Mutations in a minibinder directed at a DUF371 domain-containing protein

The target was a DUF371 domain-containing protein with the sequence: MDDAHTETVRARGHENVRGEHESTFEVTSDDWLTPAGDCILAVDADRTPADFSAEFVAACRDRNTTITARLEVAPVGSNGEAEPLVETITGRGDPELTFESDRSLVGRTSDYVDDRTVLVEADSAAVDVDRELVAALAEGADVTLTLTVE

The starting design was a minibinder of 81 residues: GTIDSSFDPKTRTLTVEKLTGPPSNVPARPLKVPGLPPDGSQPYRFKANGEKYKLVVDLEKKTVSIAAKSNPKKAKTKKLN

This is the structural model for those sequences.
């Protein structure tokens, strides 16, 4: 079931993941972060907003759409046998979304839009992500981010 | 060490005039970081003396932080006025 309203990004955690930012979350194609970047949940993203399909981007450019970010984290050493840790963050689309960043994606609890922004008025931020999931990311766990627009 | 900076709220631009002390005495010229988001952090990536750095500005927290890639946990952080 391929859905033009779905985009998937594969990334991984990093020892400096803090997940403590109160208004945003971020996934980056960079291979490193500093603890000051405490919105960043994952590095080494294999795709960025600039890689997303035109159909997905067009669907997101509507303030009446719902955009859901689903993080699935495979705990280190599980070999795929344990159930993944899952977090879902929901926000909305906006006509001003550009999807032009080739470095990172950001979800925001505000309505601010820049080239990294993929959803606005999110119901939660990095600080609200379950601490077991953040701890797994801090151990370098693999993560799959799925963005869905409805 | 110090981070000598000024912020223009009309343009949301931080100008970093001078960085002294560890991790390094950089840059040779002022860094301008325009278009800062009102929420969340904004990384500014640069190289100096063969080393990669991130300058992380967060207008919500009113902080600026710098660290080298070789030692990312040892950051210099200052409050913005």
């Amino acid at each position: 079931m391929d859905d033009a309203h779905t985009e998937t990004v594969r990334a991984r955690g990093h020892e400096n993941v803090r997940g403590e930012h109160e208004s945003t979350f971020e996934v980056t194609s960079d291979d490193w972060l500093t603890p000051a970047g405490d919105c960043i949940l994952a590095v080494d993203a294999d795709r960025t907003p600039a890689d997303f399909s035109a159909e997905f981007v067009a669907a997101c450019r509507d303030r009446n759409t719902t955009i859901t970010a689903r993080l699935e984290v495979a705990p280190v050493g599980s070999n795929g046998e344990a159930e993944p840790l899952v977090e879902t963050i929901t926000g909305r689309g906006d006509p001003e979304l550009t999807f032009e960043s080739d470095r990172s994606l950001v979800g925001r609890t505000s309505d601010y839009v820049d080239d990294r922004t993929v959803l606005v008025e999110a119901d939660s931020a990095a600080v609200d992500v379950d601490r077991e999931l953040v701890a797994a990311l801090a151990e370098g766990a693999d993560v799959t981010l799925t963005l869905t627009v409805e | 060490g110090t981070i000598d900076s000024s912020f223009d709220p009309k343009t949301r631009t931080l100008t970093v005039e001078k960085l002294t002390g560890p991790p390094s005495n950089v840059p040779a010229r002022p860094l301008k970081v325009p278009g800062l988001p009102p929420d969340g952090s904004q990384p500014y990536r640069f190289k100096a003396n063969g080393e990669k750095y991130k300058l992380v500005v967060d207008l919500e927290k009113k902080t600026v932080s710098i660290a080298a890639k070789s030692n990312p946990k040892k950051a210099k952080t200052k409050k913005l006025n």

All structures and binding outcomes described here were computed, and none was measured experimentally.

The binder with Tyr53 to His and Lys69 to Tyr was predicted to bind far less avidly than the starting design, which remained the parent sequence. Tyr53, in strand 5, had only grazed target Trp32, whereas the loop residue Lys69 had rested against that ring and formed a salt bridge with target Asp31. The variant could not be placed reliably on the target. Loss of the salt bridge was a plausible cause, although the two mutations were not separated.

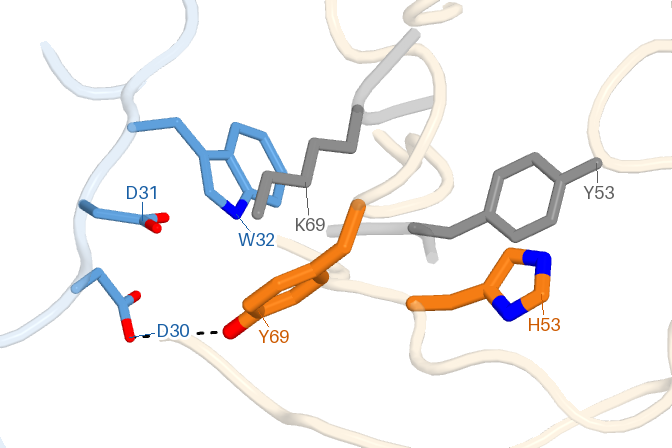
Lys69 to Tyr and Tyr53 to His, with old side chains in gray, new ones in orange and target Asp30, Asp31 and Trp32 in blue. In every panel, a dashed line is a polar contact in that particular model; the text goes by what most predictions agree on, which may be fewer bonds.

The Tyr44 to Val variant bound better in the prediction and became the parent sequence. Neither side chain at this strand 4 position made a lasting contact with the target, so the contacts did not explain the gain. Valine is branched at its beta carbon and favors strands, and it may have steadied the binder's fold.

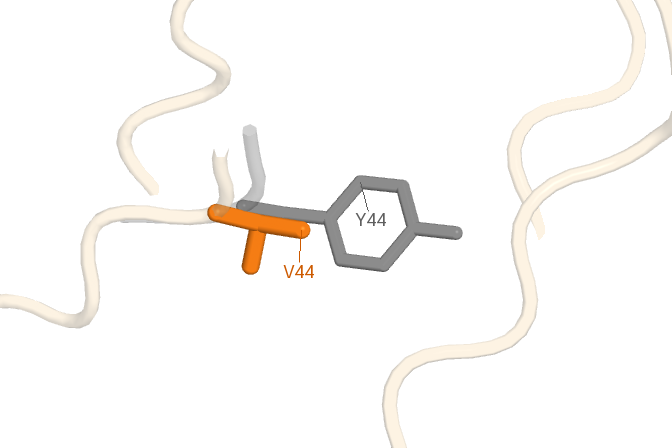
Tyr44 to Val, with no target residue near enough to be drawn.

Pro37 to Lys with Lys54 to Asn was expected to weaken binding greatly, and the pair was discarded. In the parent sequence, the loop residue Pro37 lay against target Tyr112, while Lys54 in strand 5 paired with target Asp30, leaned on target Trp32 and hydrogen bonded to its backbone. No dependable complex emerged for the variant. It may have suffered from a more flexible loop, from an asparagine too short to lie along the tryptophan, or from both.

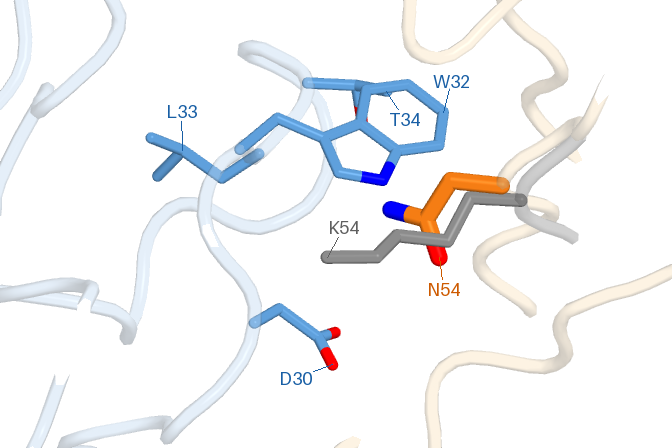
Lys54 to Asn, superimposed on the parent's pose, with target Asp30, Trp32, Leu33 and Thr34.

The Gln42 to Glu and Asp58 to Ser mutations sharply reduced predicted affinity and were not kept. In strand 4, Glu42 replaced a marginal contact with a salt bridge to target Arg116, but also brought its negative charge close to target Asp114. In strand 5, Ser58 relieved a similar repulsion from target Asp38 but gave up the hydrogen bond to target His21. The new repulsion or the lost hydrogen bond may have outweighed these benefits.

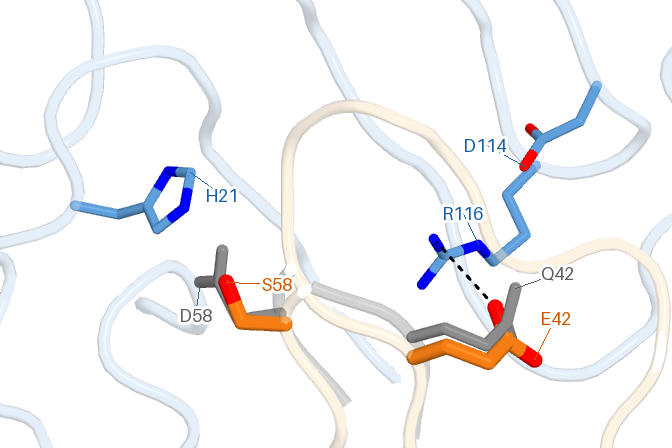
Gln42 to Glu and Asp58 to Ser, with target His21, Asp114 and Arg116.

With Leu36 to Tyr and Asp39 to Asn, the binder was modelled as binding much less avidly than the parent sequence. Both positions lay in one loop, where Leu36 brushed target Tyr112 and Asp39 held target Arg108 by a salt bridge and a backbone hydrogen bond while also bonding to target Ser110. The variant had no well-defined binding mode, leaving it unclear whether the added bulk of tyrosine or the change to asparagine was responsible.

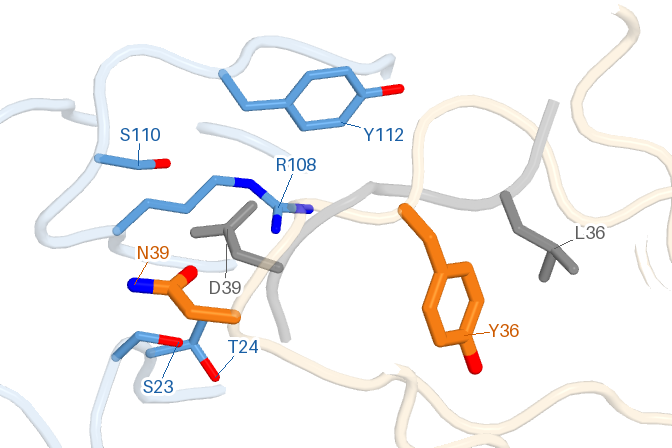
Asp39 to Asn and Leu36 to Tyr, with target Ser23, Thr24, Arg108, Ser110 and Tyr112.

The variant combining Ser65 to Arg and Ala68 to Arg was computed to bind far worse and was dropped. These small strand 6 residues had been at the fringe of the interface, Ser65 near target Ala36 and Ala68 near target Trp32. Long, charged side chains may have been hard to accommodate there, but the variant's position on the target was too uncertain to show this.

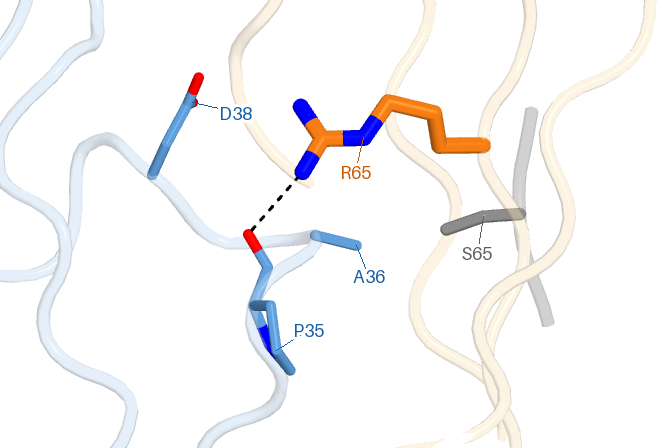
Ser65 to Arg, with target Pro35, Ala36 and Asp38.

Leu36 to Val alone was expected to weaken binding and was not adopted. The shorter side chain lost its light contact with target Tyr112, and neighboring contacts shifted. Binder Asp39 exchanged its backbone hydrogen bond to target Arg108 for one to target Ser23 and settled against target Ser110, while binder Gln42 gained a hydrogen bond to target Arg116. Leucine therefore appeared to help position the loop despite touching the target so little.

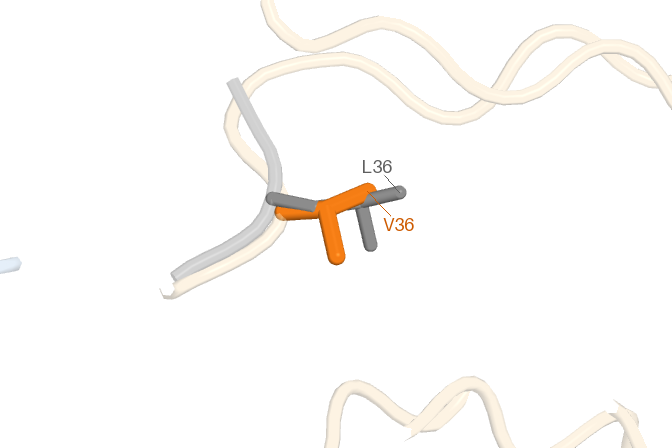
Leu36 to Val, with no target residue close enough to be shown.

The Val44 to Phe and Val56 to Phe mutations lowered computed affinity by a large margin, and both valines were retained. Phe44 stayed clear of the target, while Phe56 in strand 5 traded the contact with target Ala36 for contacts with target Thr34, Gly37 and Ile40. Binder Ala67 and Pro72 also gained contacts with target Thr34, so added contacts did not ensure a better result. The ring at 56 may have fitted poorly, or an aromatic residue at 44 may have undone the earlier gain.

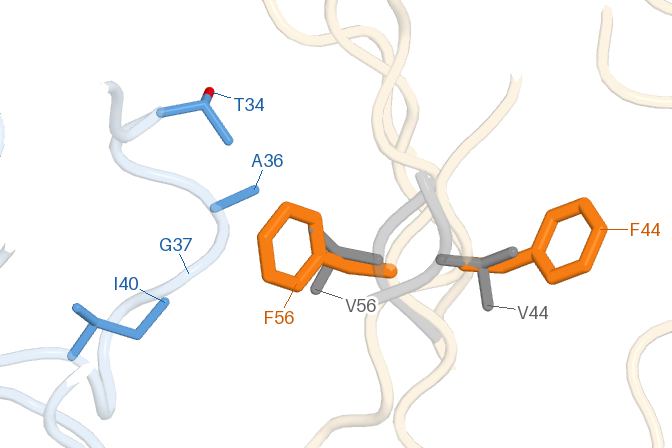
Val56 to Phe and Val44 to Phe, with target Thr34, Ala36, Gly37 and Ile40.

A binder carrying Lys54 to Arg and Lys73 to Ile was predicted to bind less avidly than the parent sequence. Arg54 preserved the lysine's interactions with target Asp30 and Trp32 and also reached target Thr34. The loop residue at 73 shifted from target Asn16 to target Pro35 on becoming isoleucine. These modest changes offered no clear explanation for the decline.

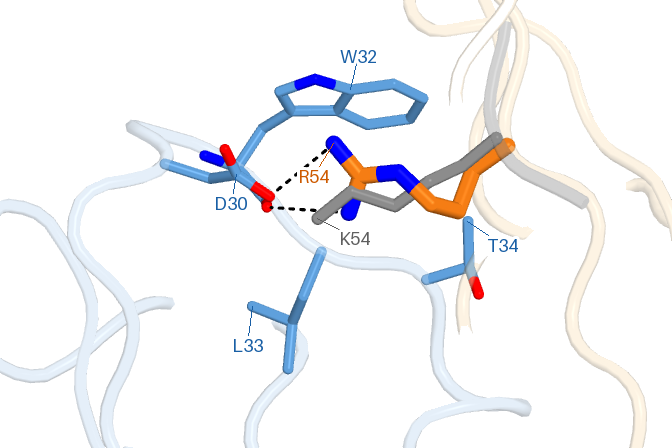
Lys54 to Arg, with target Asp30, Trp32, Leu33 and Thr34.

The variant with Asp39 to Gln and Ser41 to Val bound better in the model and was kept as the parent sequence. Gln39 gave up the salt bridge to target Arg108 but retained the backbone hydrogen bond to it and the hydrogen bond to target Ser110. The longer amide also bonded to target Thr109 and nestled against target Ser23, Thr24 and Ser110. In the same loop, Val41 kept the backbone hydrogen bond to target Arg116 and added a nonpolar contact with target Cys39. The closer fit of the pair apparently more than repaid the lost salt bridge.

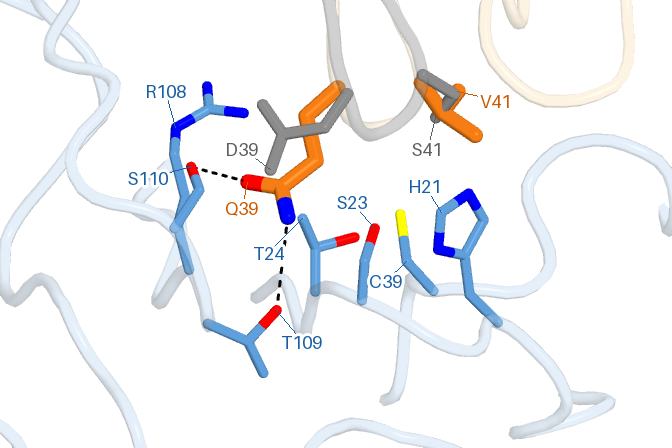
Asp39 to Gln and Ser41 to Val, with target Ser23, Thr24, Cys39, Arg108, Thr109 and Ser110.

Lys54 to Met together with Pro72 to Ser was expected to improve binding, and both were carried forward. Met54 lost the lysine's polar bonds to target Asp30 and Trp32 and laid its flexible, nonpolar chain across target Trp32 and Thr34. The loop residue Ser72 left target Thr34, stayed against target Trp32 and hydrogen bonded to target Asn16. Binder Lys73 also bonded to that asparagine, although it neared the like charge of target Arg18, and binder Pro43 gained a backbone hydrogen bond to target Arg103. Either the nonpolar fit or the new hydrogen bonds could have produced the gain.

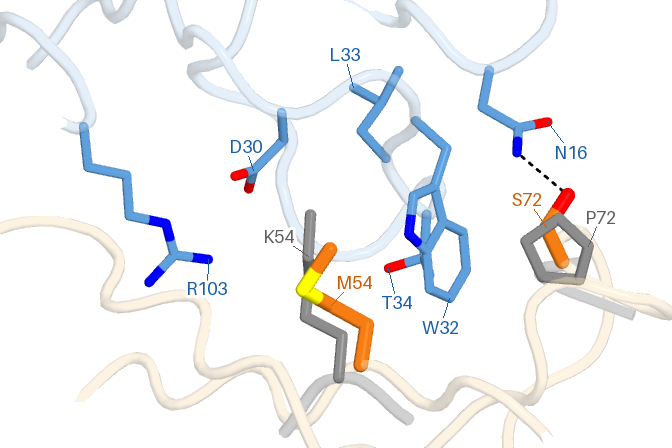
Pro72 to Ser and Lys54 to Met, with target Asn16, Asp30, Trp32, Thr34 and Arg103.

The Gln42 to Asp and Lys69 to Leu mutations greatly reduced predicted affinity and were set aside. Gln42 had skirted target Arg103 and Arg116, and Lys69 had engaged target Asp31 and Trp32. No trustworthy arrangement of the new complex was obtained. As with the earlier tyrosine at 69, leucine could not form the salt bridge, which suggested a need for the lysine, although a second mutation was present each time.

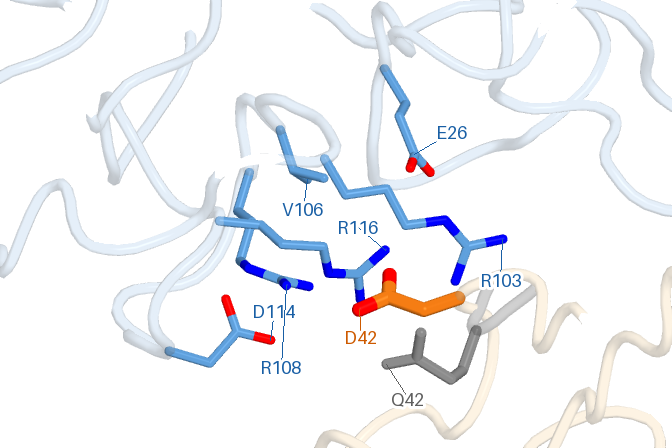
Gln42 to Asp, superimposed on the parent's pose, with target Glu26, Arg103, Arg108, Asp114 and Arg116.

The binder with Ser65 to Asp and Lys73 to His was predicted to bind about as avidly as the parent sequence, which was retained. Asp65 made firmer contact with target Ala36. His73 lost the lysine's salt bridge to target Glu15 and its hydrogen bond to target Asn16, only skimming that residue and target Pro35, but it escaped the repulsion from target Arg18. These effects may have cancelled, or each may have been small.

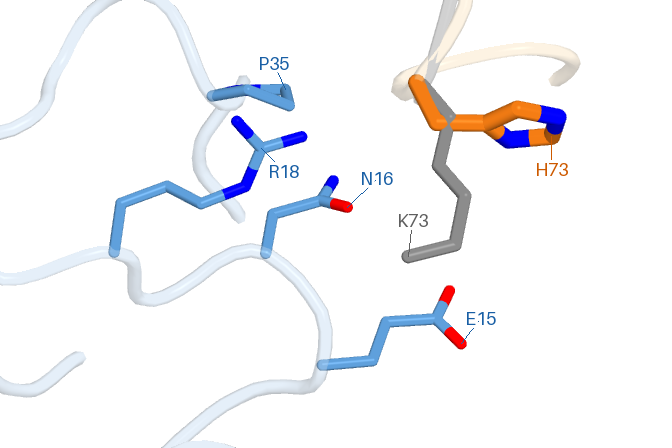
Lys73 to His, with target Glu15, Asn16, Arg18 and Pro35.

The variant with Gly40 to His and Met54 to Trp was modelled as a far weaker binder and was rejected. The loop residue Gly40 had sat just within reach of target His21, Ser23, Thr24 and Arg108, and Met54 had covered target Trp32 and Thr34. Both mutations introduced bulky rings, so crowding was a reasonable inference, but the prediction gave no reliable geometry against which to check it.

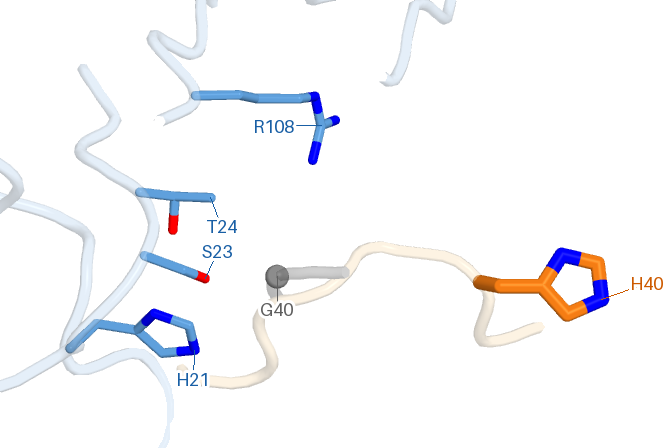
Gly40 to His, superimposed on the parent's pose, with target His21, Ser23, Thr24 and Arg108.

Met54 to Leu with Ala67 to Gly was expected to weaken binding severely, and neither was kept. Leu54 still touched target Trp32 and Thr34 and added target Leu33, while position 67 in strand 6 remained peripheral. Farther away, binder Gln39 lost its hold on target Ser23 and Thr109. The branched leucine may have shifted the binder on the target, or glycine may have loosened the strand.

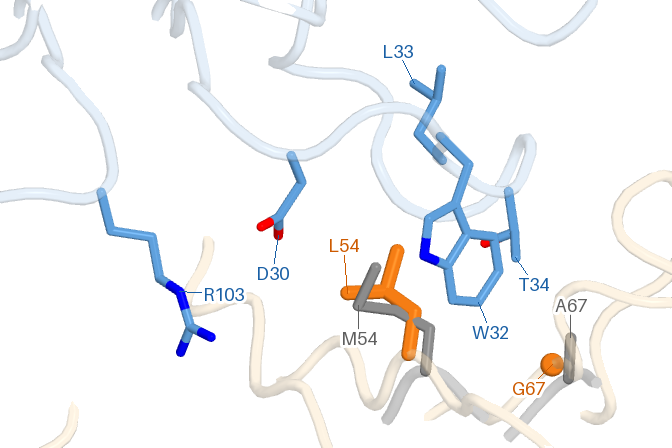
Met54 to Leu and Ala67 to Gly, with target Asp30, Trp32, Leu33, Thr34 and Arg103.

The Val44 to Gly mutation reduced computed affinity, so valine stayed. Val44 had made only a glancing contact with target Arg103, and its loss seemed too little to explain the result. Because glycine is poorly suited to strands, and valine had also outperformed tyrosine here, the position probably acted through the binder's own structure.

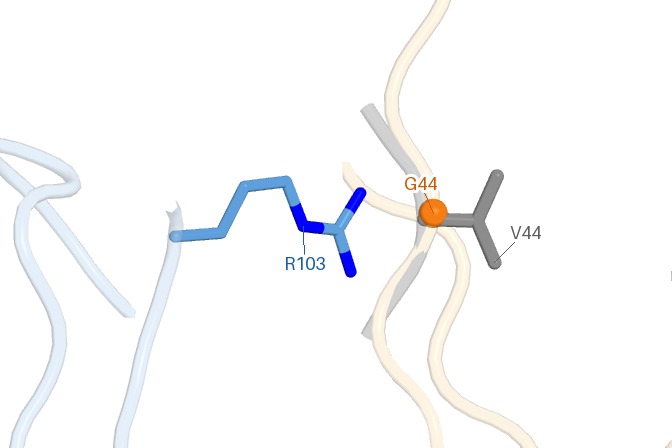
Val44 to Gly, with target Arg103.

With Lys61 to Leu, the binder was predicted to bind far less avidly than the parent sequence. This loop lysine had formed a salt bridge with target Asp38, whereas leucine found no stable partner. Binder Pro43 also lost its backbone hydrogen bond to target Arg103, and a new contact between binder Met54 and target Leu33 did not compensate. As the only mutation in the variant, it pointed to the charge pair as an important anchor.

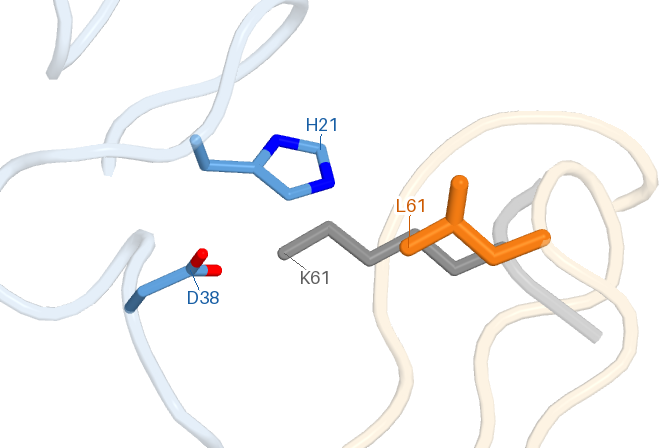
Lys61 to Leu, with target His21 and Asp38.

The variant with Gln39 to Asp and Val41 to Ser, which restored the starting residues, bound worse in the prediction and was dropped. The salt bridge to target Arg108 returned, but the pair's contacts with target Ser23, Thor109, Thr24 and Cys39 disappeared. This supported the inference that a close fit in this loop was worth more than the charge pair, again without separating the two positions.

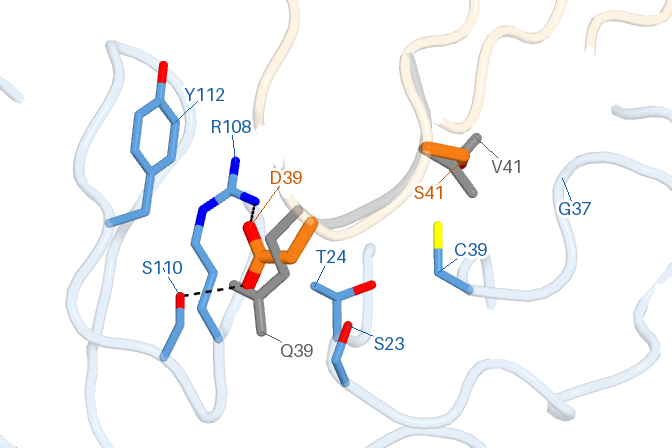
Gln39 to Asp and Val41 to Ser, with target Ser23, Thr24, Cys39, Arg108 and Ser110.

Gln39 to Lys with Ser72 to Arg was expected to weaken binding greatly, and the pair was not retained. Lys39 kept the backbone hydrogen bond to target Arg108 and still touched target Ser110, but lost the hydrogen bonds to target Ser23, Thr109 and Ser110. Arg72 exchanged its contacts with target Asn16 and Trp32 for a salt bridge to target Glu15. Unlike an amide, a lysine side chain cannot accept hydrogen bonds, which may have contributed to the loss.

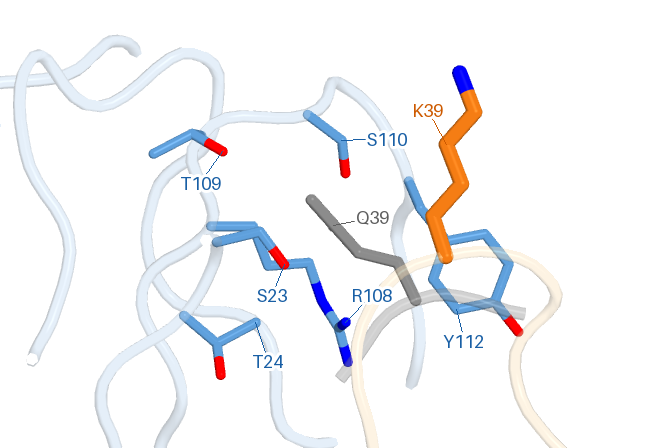
Gln39 to Lys, with target Ser23, Thr24, Arg108, Thr109, Ser110 and Tyr112.

The best design combined Asp39 to Gln, Ser41 to Val, Tyr44 to Val, Lys54 to Met and Pro72 to Ser. It had a confidently modelled interface and was predicted to bind far better than the starting design. Its sequence was: GTIDSSFDPKTRTLTVEKLTGPPSNVPARPLKVPGLPPQGVQPVRFKANGEKYMLVVDLEKKTVSIAAKSNSKKAKTKKLN

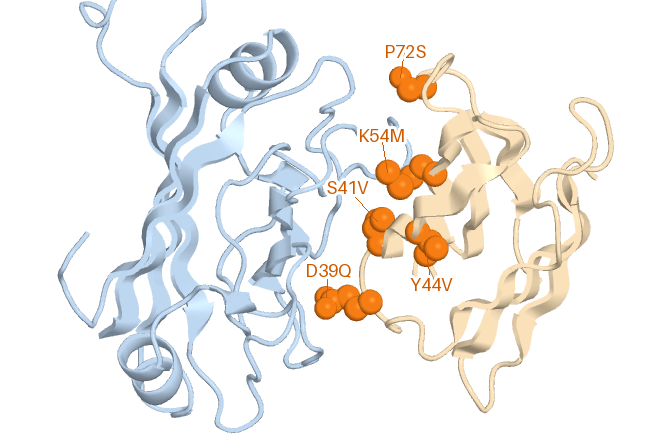
The whole final complex, with the target in pale blue, the binder in pale orange and side chains that differ from the start as orange spheres.

Overall, the predictions favored a closely fitted binder loop, with Pro37 and Pro38 against target Tyr112, a neutral glutamine at 39 bonding to target Ser23, Thr109 and Ser110, and a small nonpolar valine at 41 against target Cys39. Backbone hydrogen bonds tied this stretch to target Arg103, Arg108 and Arg116. Around target Trp32, they favored a flexible, nonpolar methionine at binder position 54 together with a small, polar serine at 72. Positive side chains suited the target's acidic loop, most clearly binder Lys61 opposite target Asp38 and probably binder Lys69 opposite target Asp31; binder Arg45 paired with target Asp30 but was never varied. Binder Leu36 and Val44 were preferred despite making little contact.

The predictions argued against removing the charge at binder position 61, shortening Leu36 or placing glycine at 44. With less certainty, because the mutations came in pairs, they also disfavored bulky residues at binder positions 40, 54, 56, 65 and 68, acidic residues at 42, lysine at 39 and loss of the hydrogen bond from binder Asp58 to target His21.